User: How does a binder grip a surface where greasy side chains lie among glutamates and exposed backbone, when polar groups are costly to bury without a partner? That is the problem at this site on an antibiotic biosynthesis monooxygenase from Pseudomonadota.

Target: MIYEIALLPVHKEYVERFSCAFAEVALLLSRAKGYGGHLLARGVETPELFNLIVRWESLEDHTPGFEASEDHLTFMTGLQKYFSEEPRVYHIEGEGESFDTDDDMSSAVRTGNASASRGLWR

Starting minibinder, 66 residues: NPPRKFFSFFDVQVRFRQLVKEHPDLSFEELLEILKEEVKEAAKNVKAPPFSLEKMVTRLRAIYNQ

This is the structural model for those sequences.
Amino acid sequence: MIYEIALLPVHKEYVERFSCAFAEVALLLSRAKGYGGHLLARGVETPELFNLIVRWESLEDHTPGFEASEDHLTFMTGLQKYFSEEPRVYHIEGEGESFDTDDDMSSAVRTGNASASRGLWR
Amino acid sequence: NPPRKFFSFFDVQVRFRQLVKEHPDLSFEELLEILKEEVKEAAKNVKAPPFSLEKMVTRLRAIYNQ
């Protein structure tokens, strides 16, 4: 499983509006081939730095797949004015997500450790 | 005509798509050479863009020349 990590620096005057702006174009992302969900998160230490995390079935579904699409053009056109700097984008590979594993899994099936609590990953 | 400006890689993507539409008979490599010259010319008259020409070419090739 591939995760896109997009660091989105947003102008200070638009921080309170960015989530709504993203919501207006989010369908263009969510309908892309290989899309598996996303999280848009505002920075805690740096509220102007949003993080967009997107799950892709493959790297190729994001780049070149989505990046070459007309939907990507429309998506970026809708967001470009909010960015204070060039977004930084990279990819990571993982087998799955285990954010609250102690609450959602019995000890018989769980192989993780209990220290991986929700508070660490906020 | 006003000078072109490239402040982000997205500006480069927008321009490349325009070049594809304007020159439907040109190959990817021919369009890329046109765009490289436009970026070089723009950089002479404004602060340098936040990307190297080499990285720009690598990204465009990965996205548009499959």

Model: Comparing mutants shows which chemistry suits each spot. Every effect described here rests on a model's rating of a predicted interface, so structures and outcomes are computed, not measured.

User: In the binder's first helix, F10 lies against target L73, M76, T77 and Q80. What does F10M do?

Model: It is predicted to be deleterious, and the mutant cannot be placed reliably on the target. Flexible methionine probably covers this patch less well than a flat ring.

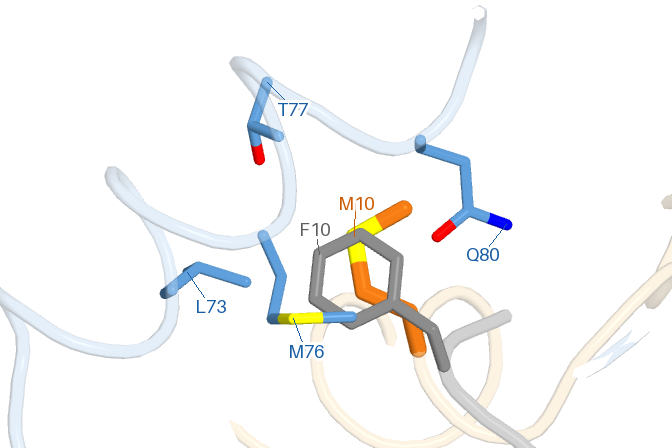
F10M by target L73, M76, T77 and Q80, with the old side chain gray, the new one orange and target residues blue. Only one of the repeated predictions is pictured each time, with dashes for its possible hydrogen bonds; some don't hold up in repeat predictions, and the text doesn't count them.

User: Binder R59, in the third helix, forms salt bridges with target E67 and E86. What about R59V?

Model: It is predicted to boost binding greatly, and this mutant becomes the current lead. The binder shifts, setting valine against target P64, E67 and A68, while binder T58 and A62 also reach P64. A compact nonpolar residue seems to let the helix settle closer, outweighing the lost charge pairs.

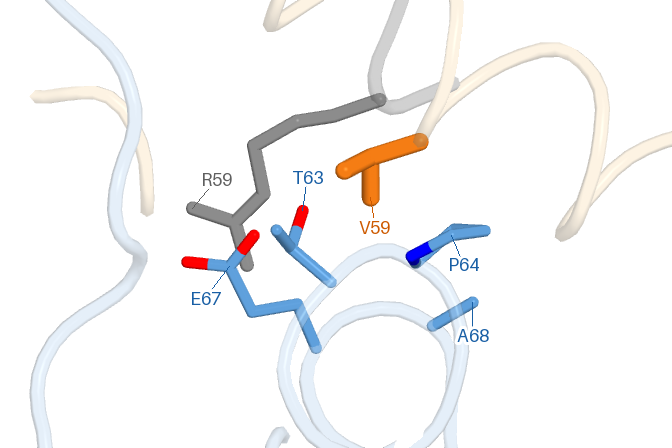
R59V by target P64, E67 and A68, with the old binder superimposed on the new pose.

User: And F6R, F9E and F51N together? Binder F6 has no stable partner, F9 meets target E67 and E86, and F51 rests on E86.

Model: The set is predicted to be neutral. In a shifted pose, R6 pairs with target E86 and bonds to the F83 backbone, but E9 brings negative charge near E86 and N51 disengages. Gains and losses may cancel.

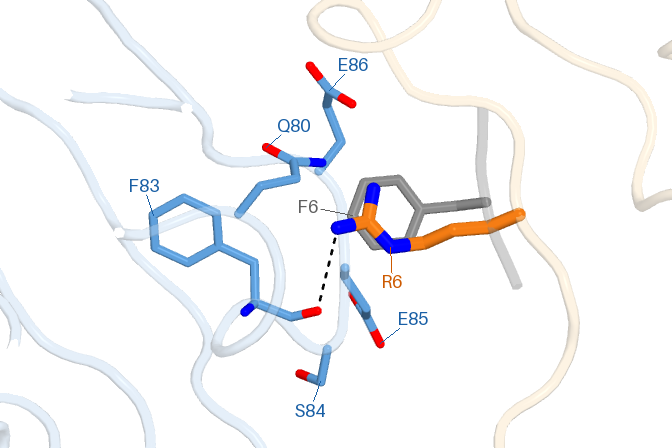
F6R by target F83, E85 and E86.

User: Binder R17, in the first helix, hydrogen-bonds to the target backbone at A68 and S69 and touches L73. How does R17I fare?

Model: The predicted effect is negative. Isoleucine still reaches L73, but its side chain cannot donate hydrogen bonds, which likely explains the cost.

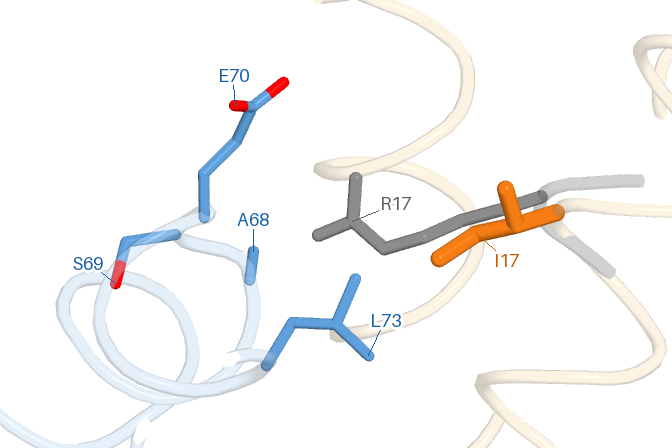
R17I by target A68, S69, E70 and L73.

User: One turn away, binder Q13 grazes target E67 and H72. What of Q13I?

Model: It is predicted to be beneficial, and joins R59V in the current lead. Isoleucine only skims the same residues, so the contacts do not explain the gain.

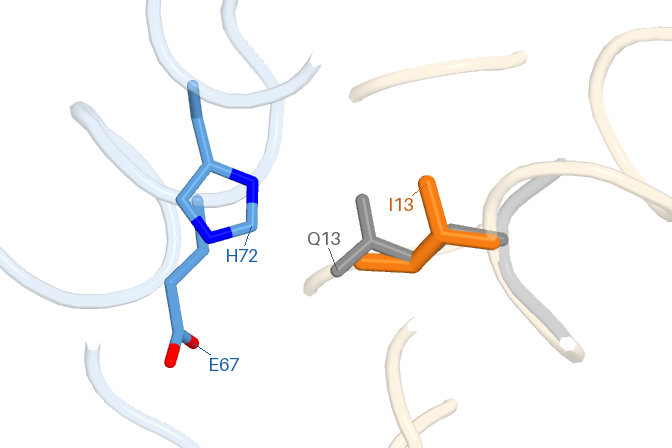
Q13I by target E67 and H72.

User: Consider R17K, K55W and Q66I. In the current lead, R17 also pairs with target E70, K55 has no lasting contact, and Q66 bonds to the target's A68 backbone.

Model: Together they are predicted to diminish binding sharply, and no trustworthy pose emerges. Losing bonds to the target backbone is a plausible cause, though no single mutation can be blamed.

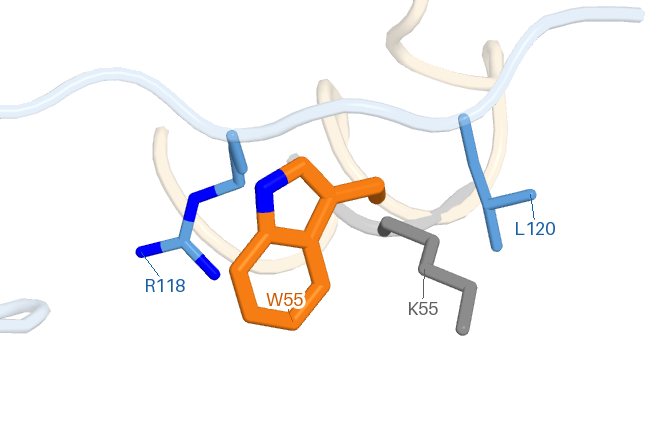
K55W by target R118 and L120, with the mutant superimposed on the earlier pose.

User: Binder F9 leans on target E67, and its backbone bonds to E86. What happens with F9R alone?

Model: Predicted binding is essentially unchanged, so the current lead stays. The pose moves, R9 forms a salt bridge with E67, and binder F10 reaches target H72, perhaps offsetting the lost bond to E86.

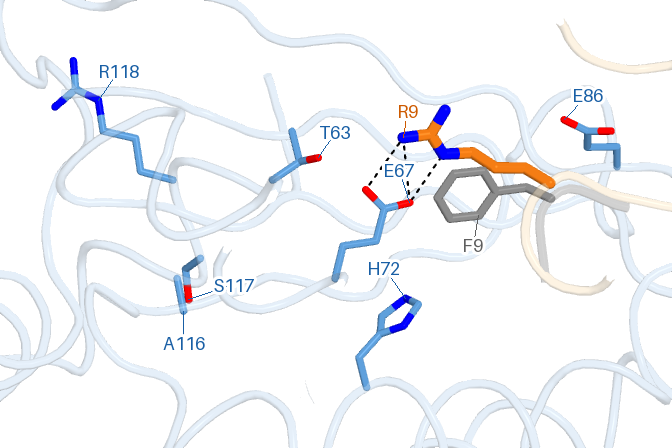
F9R by target E67, H72 and E86.

User: What about R17V, given that arginine's contacts with target A68, S69, E70 and L73?

Model: The predicted effect is strongly negative. Valine makes no persistent contact, apparently being too short to keep even the L73 contact that isoleucine retains.

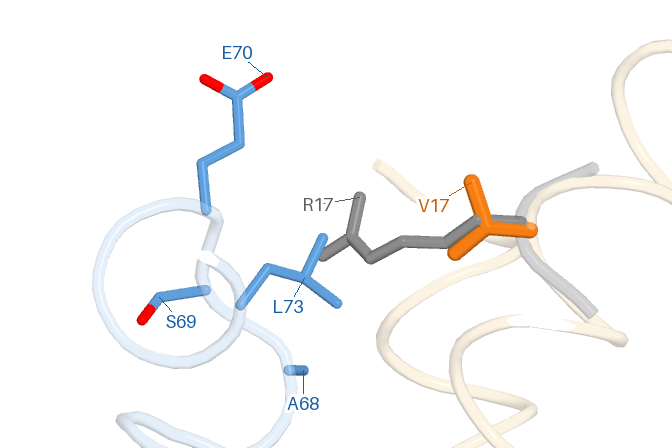
R17V by target A68, S69, E70 and L73.

User: And R17T, replacing the same arginine with a polar residue?

Model: It is predicted to be highly deleterious, with no dependable placement of the binder. A short hydroxyl side chain presumably replaces neither arginine's reach nor its charge.

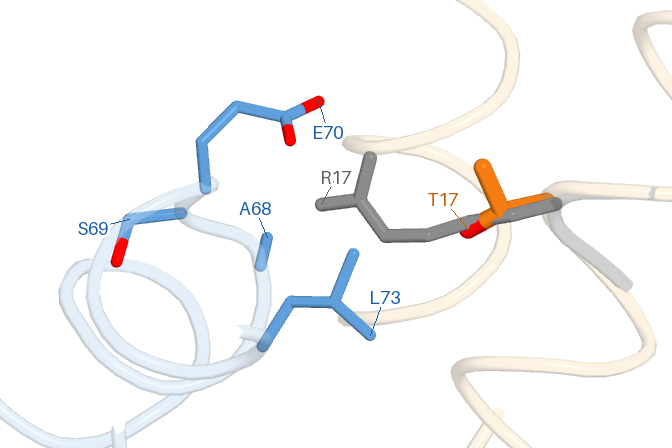
R17T by target A68, S69, E70 and L73, with the mutant superimposed on the earlier pose.

User: Binder I63, in the third helix, sits against target A68. What does I63R do?

Model: It is predicted to diminish binding greatly. R63 bonds to the target backbone at A68 and S69 and pairs with E70, but binder R17 and Q66 lose their bonds to A68. The new arginine seems to compete for partners that are already served.

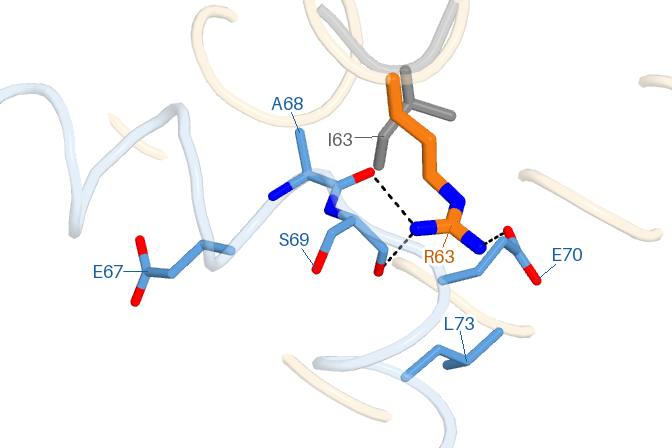
I63R by target A68, S69 and E70.

User: Binder I13 lightly brushes target E67 and H72. How about I13F?

Model: The predicted effect is large and negative. The ring meets H72, but the binder shifts and its P50 leaves target E86. There may be too little room here for an aromatic ring.

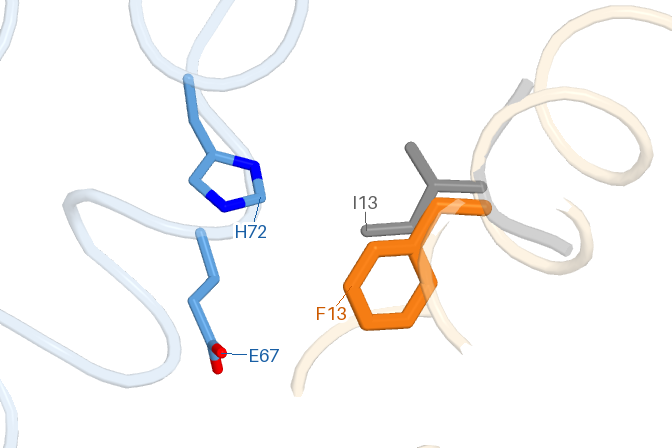
I13F by target E67 and H72.

User: Take F6W, R17V and F51E together. Binder F6 now lies along the target loop from F83 to E86, R17 holds A68, S69, E70 and L73, and F51 grazes E86.

Model: This mutant is predicted to be deleterious. In a shifted pose, W6 keeps the loop contacts and bonds to the target's S84 backbone, while V17 and E51 find no partners. The loss is smaller than with R17V alone, so the other mutations may partly compensate.

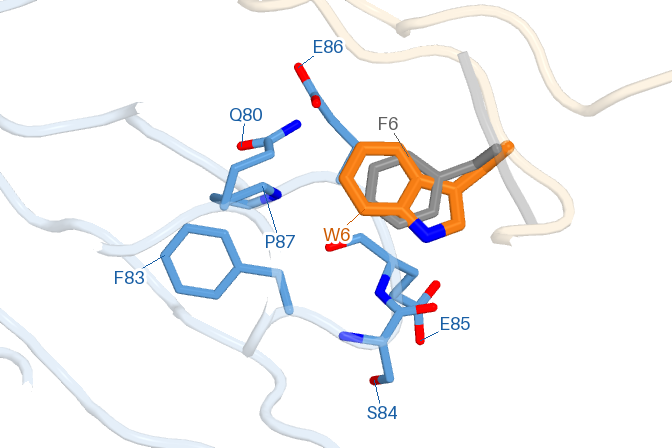
F6W by target F83, S84, E85 and E86.

User: K47, in a binder loop, just reaches target E85. What of K47Q?

Model: It is predicted to be neutral. Glutamine has no regular partner, suggesting that the glancing contact contributes little.

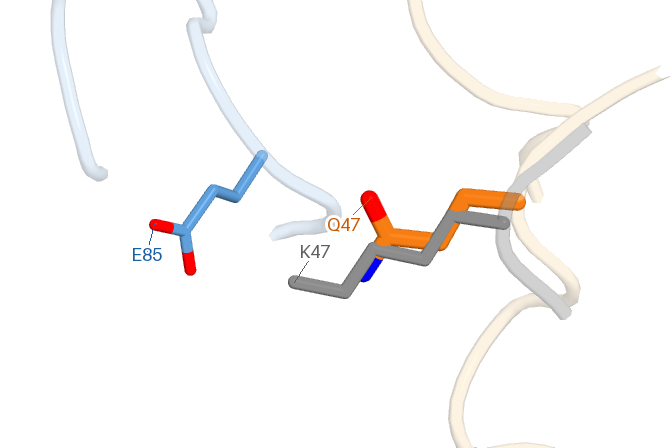
K47Q by target E85.

User: Binder L53, in the third helix, makes no consistent target contact. And L53Y?

Model: The predicted effect is negligible. Tyrosine also stays clear of the target, which is probably why.

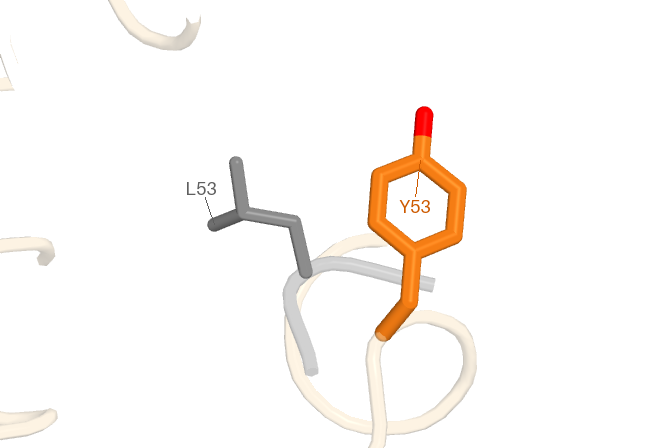
L53Y, with no target residue near enough to draw.

User: What about F9R, I13Q and P50S? Binder F9 meets target E67 and E86, I13 skims E67 and H72, and the loop residue P50 rests on E86.

Model: The combination is predicted to boost binding, and all three carry into the current lead. R9 pairs with target E67 and keeps its backbone bond to E86, Q13 hydrogen-bonds to E67, and S50 bonds to E86 through both backbone and side chain. Binder D11 also gains a bond to target Q80. Giving the glutamates polar partners plausibly helps. Since F9R alone is neutral, the gain seems to need at least one of the other mutations.

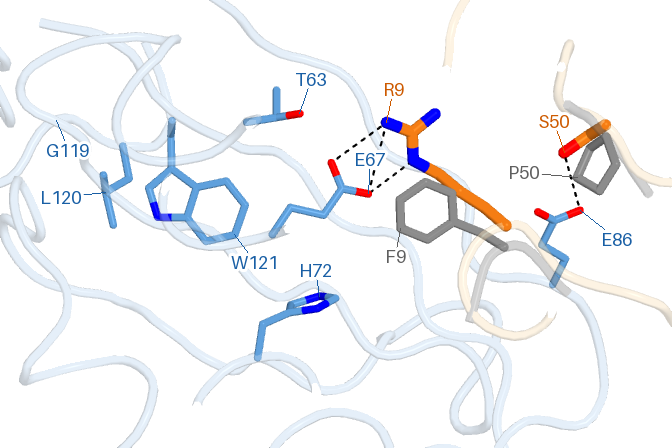
F9R and P50S by target E67, H72 and E86.

User: F7, in a binder loop, has only slight contact with target E86. How does F7L fare?

Model: It is predicted to be neutral. Leucine brushes E86 just as lightly, so the ring appears dispensable.

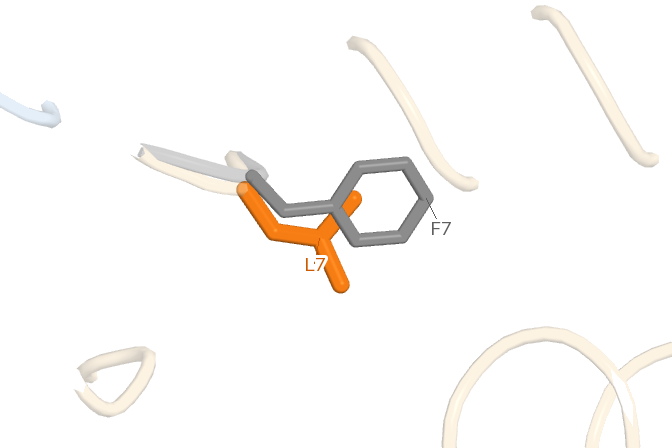
F7L, with no target residue near enough to draw.

User: Binder F10 now covers target H72, L73, M76, T77 and Q80. What does F10W do?

Model: It is predicted to be strongly deleterious. Tryptophan retains only H72 and M76, and binder F6 loses most of its hold on the target loop. The larger ring probably fits poorly and disturbs its neighbors.

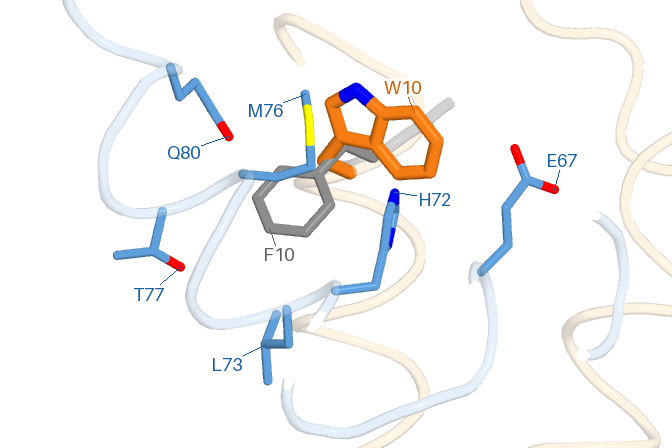
F10W by target H72, L73, M76, T77 and Q80.

User: And P3S, R4K and V59R? Binder P3 has no fixed partner, R4 touches target Q80, and V59 nestles against P64, E67 and A68.

Model: The predicted effect is sharply negative. S3 and K4 make no lasting contacts. R59 touches target P64 and pairs with E67, while binder R9 and Q13 lose their bonds to that glutamate. Given R59V, the returning arginine is the likeliest cause, though this mutant does not isolate it.

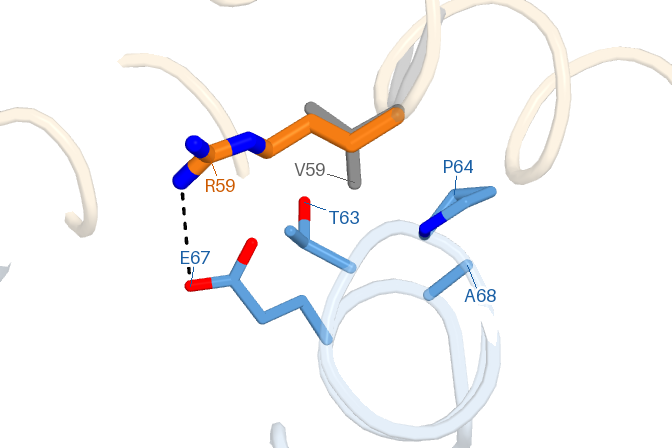
V59R by target P64, E67 and A68.

User: What about F10R, where the binder's ring spans the target patch from H72 to Q80?

Model: It is predicted to diminish binding. Arginine keeps M76, T77 and Q80 and hydrogen-bonds to T77, but loses H72 and L73, and binder F6 again loosens from the loop. Like methionine and tryptophan, it seems to match this surface less well than phenylalanine.

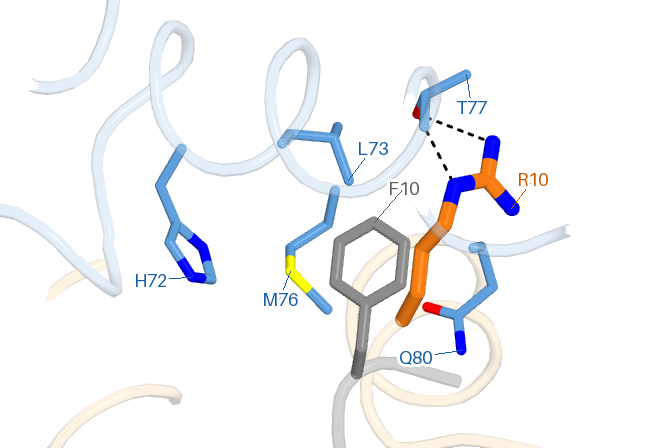
F10R by target H72, L73, M76, T77 and Q80.

User: Which design ranks highest overall?

Model: The one carrying F9R, P50S and R59V, with Q13 as in the starting design. Its predicted binding is far better than the start's, and its interface is modelled with confidence.

Final sequence: NPPRKFFSRFDVQVRFRQLVKEHPDLSFEELLEILKEEVKEAAKNVKAPSFSLEKMVTVLRAIYNQ

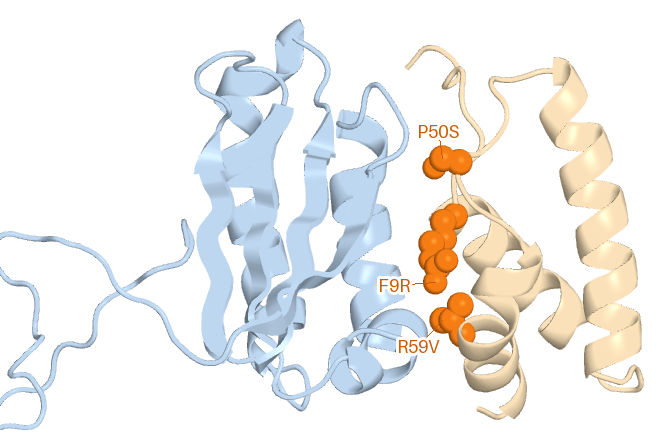
The final complex, with the target pale blue, the binder pale orange and side chains that differ from the start as orange spheres.

User: So what does this target want from a binder?

Model: The predictions favor phenylalanine at binder position 10, covering the target helix around L73 and M76, and arginine at 17, reaching target E70 and the A68 and S69 backbone. They favor compact, nonpolar valine at 59 against target P64 and A68, with isoleucine kept at 63. Binder R9, Q13 and S50 are favored as a group, supplying charge and hydrogen bonds to target E67 and E86, while binder positions 7, 47 and 53 tolerate the substitutions tried.

They argue against shortening binder R17, replacing F10, putting a bulky ring at 13, or placing arginine at 59 or 63. Even on this acidic surface, a new salt bridge can accompany weaker predicted binding when it comes at the expense of a close fit or existing hydrogen bonds.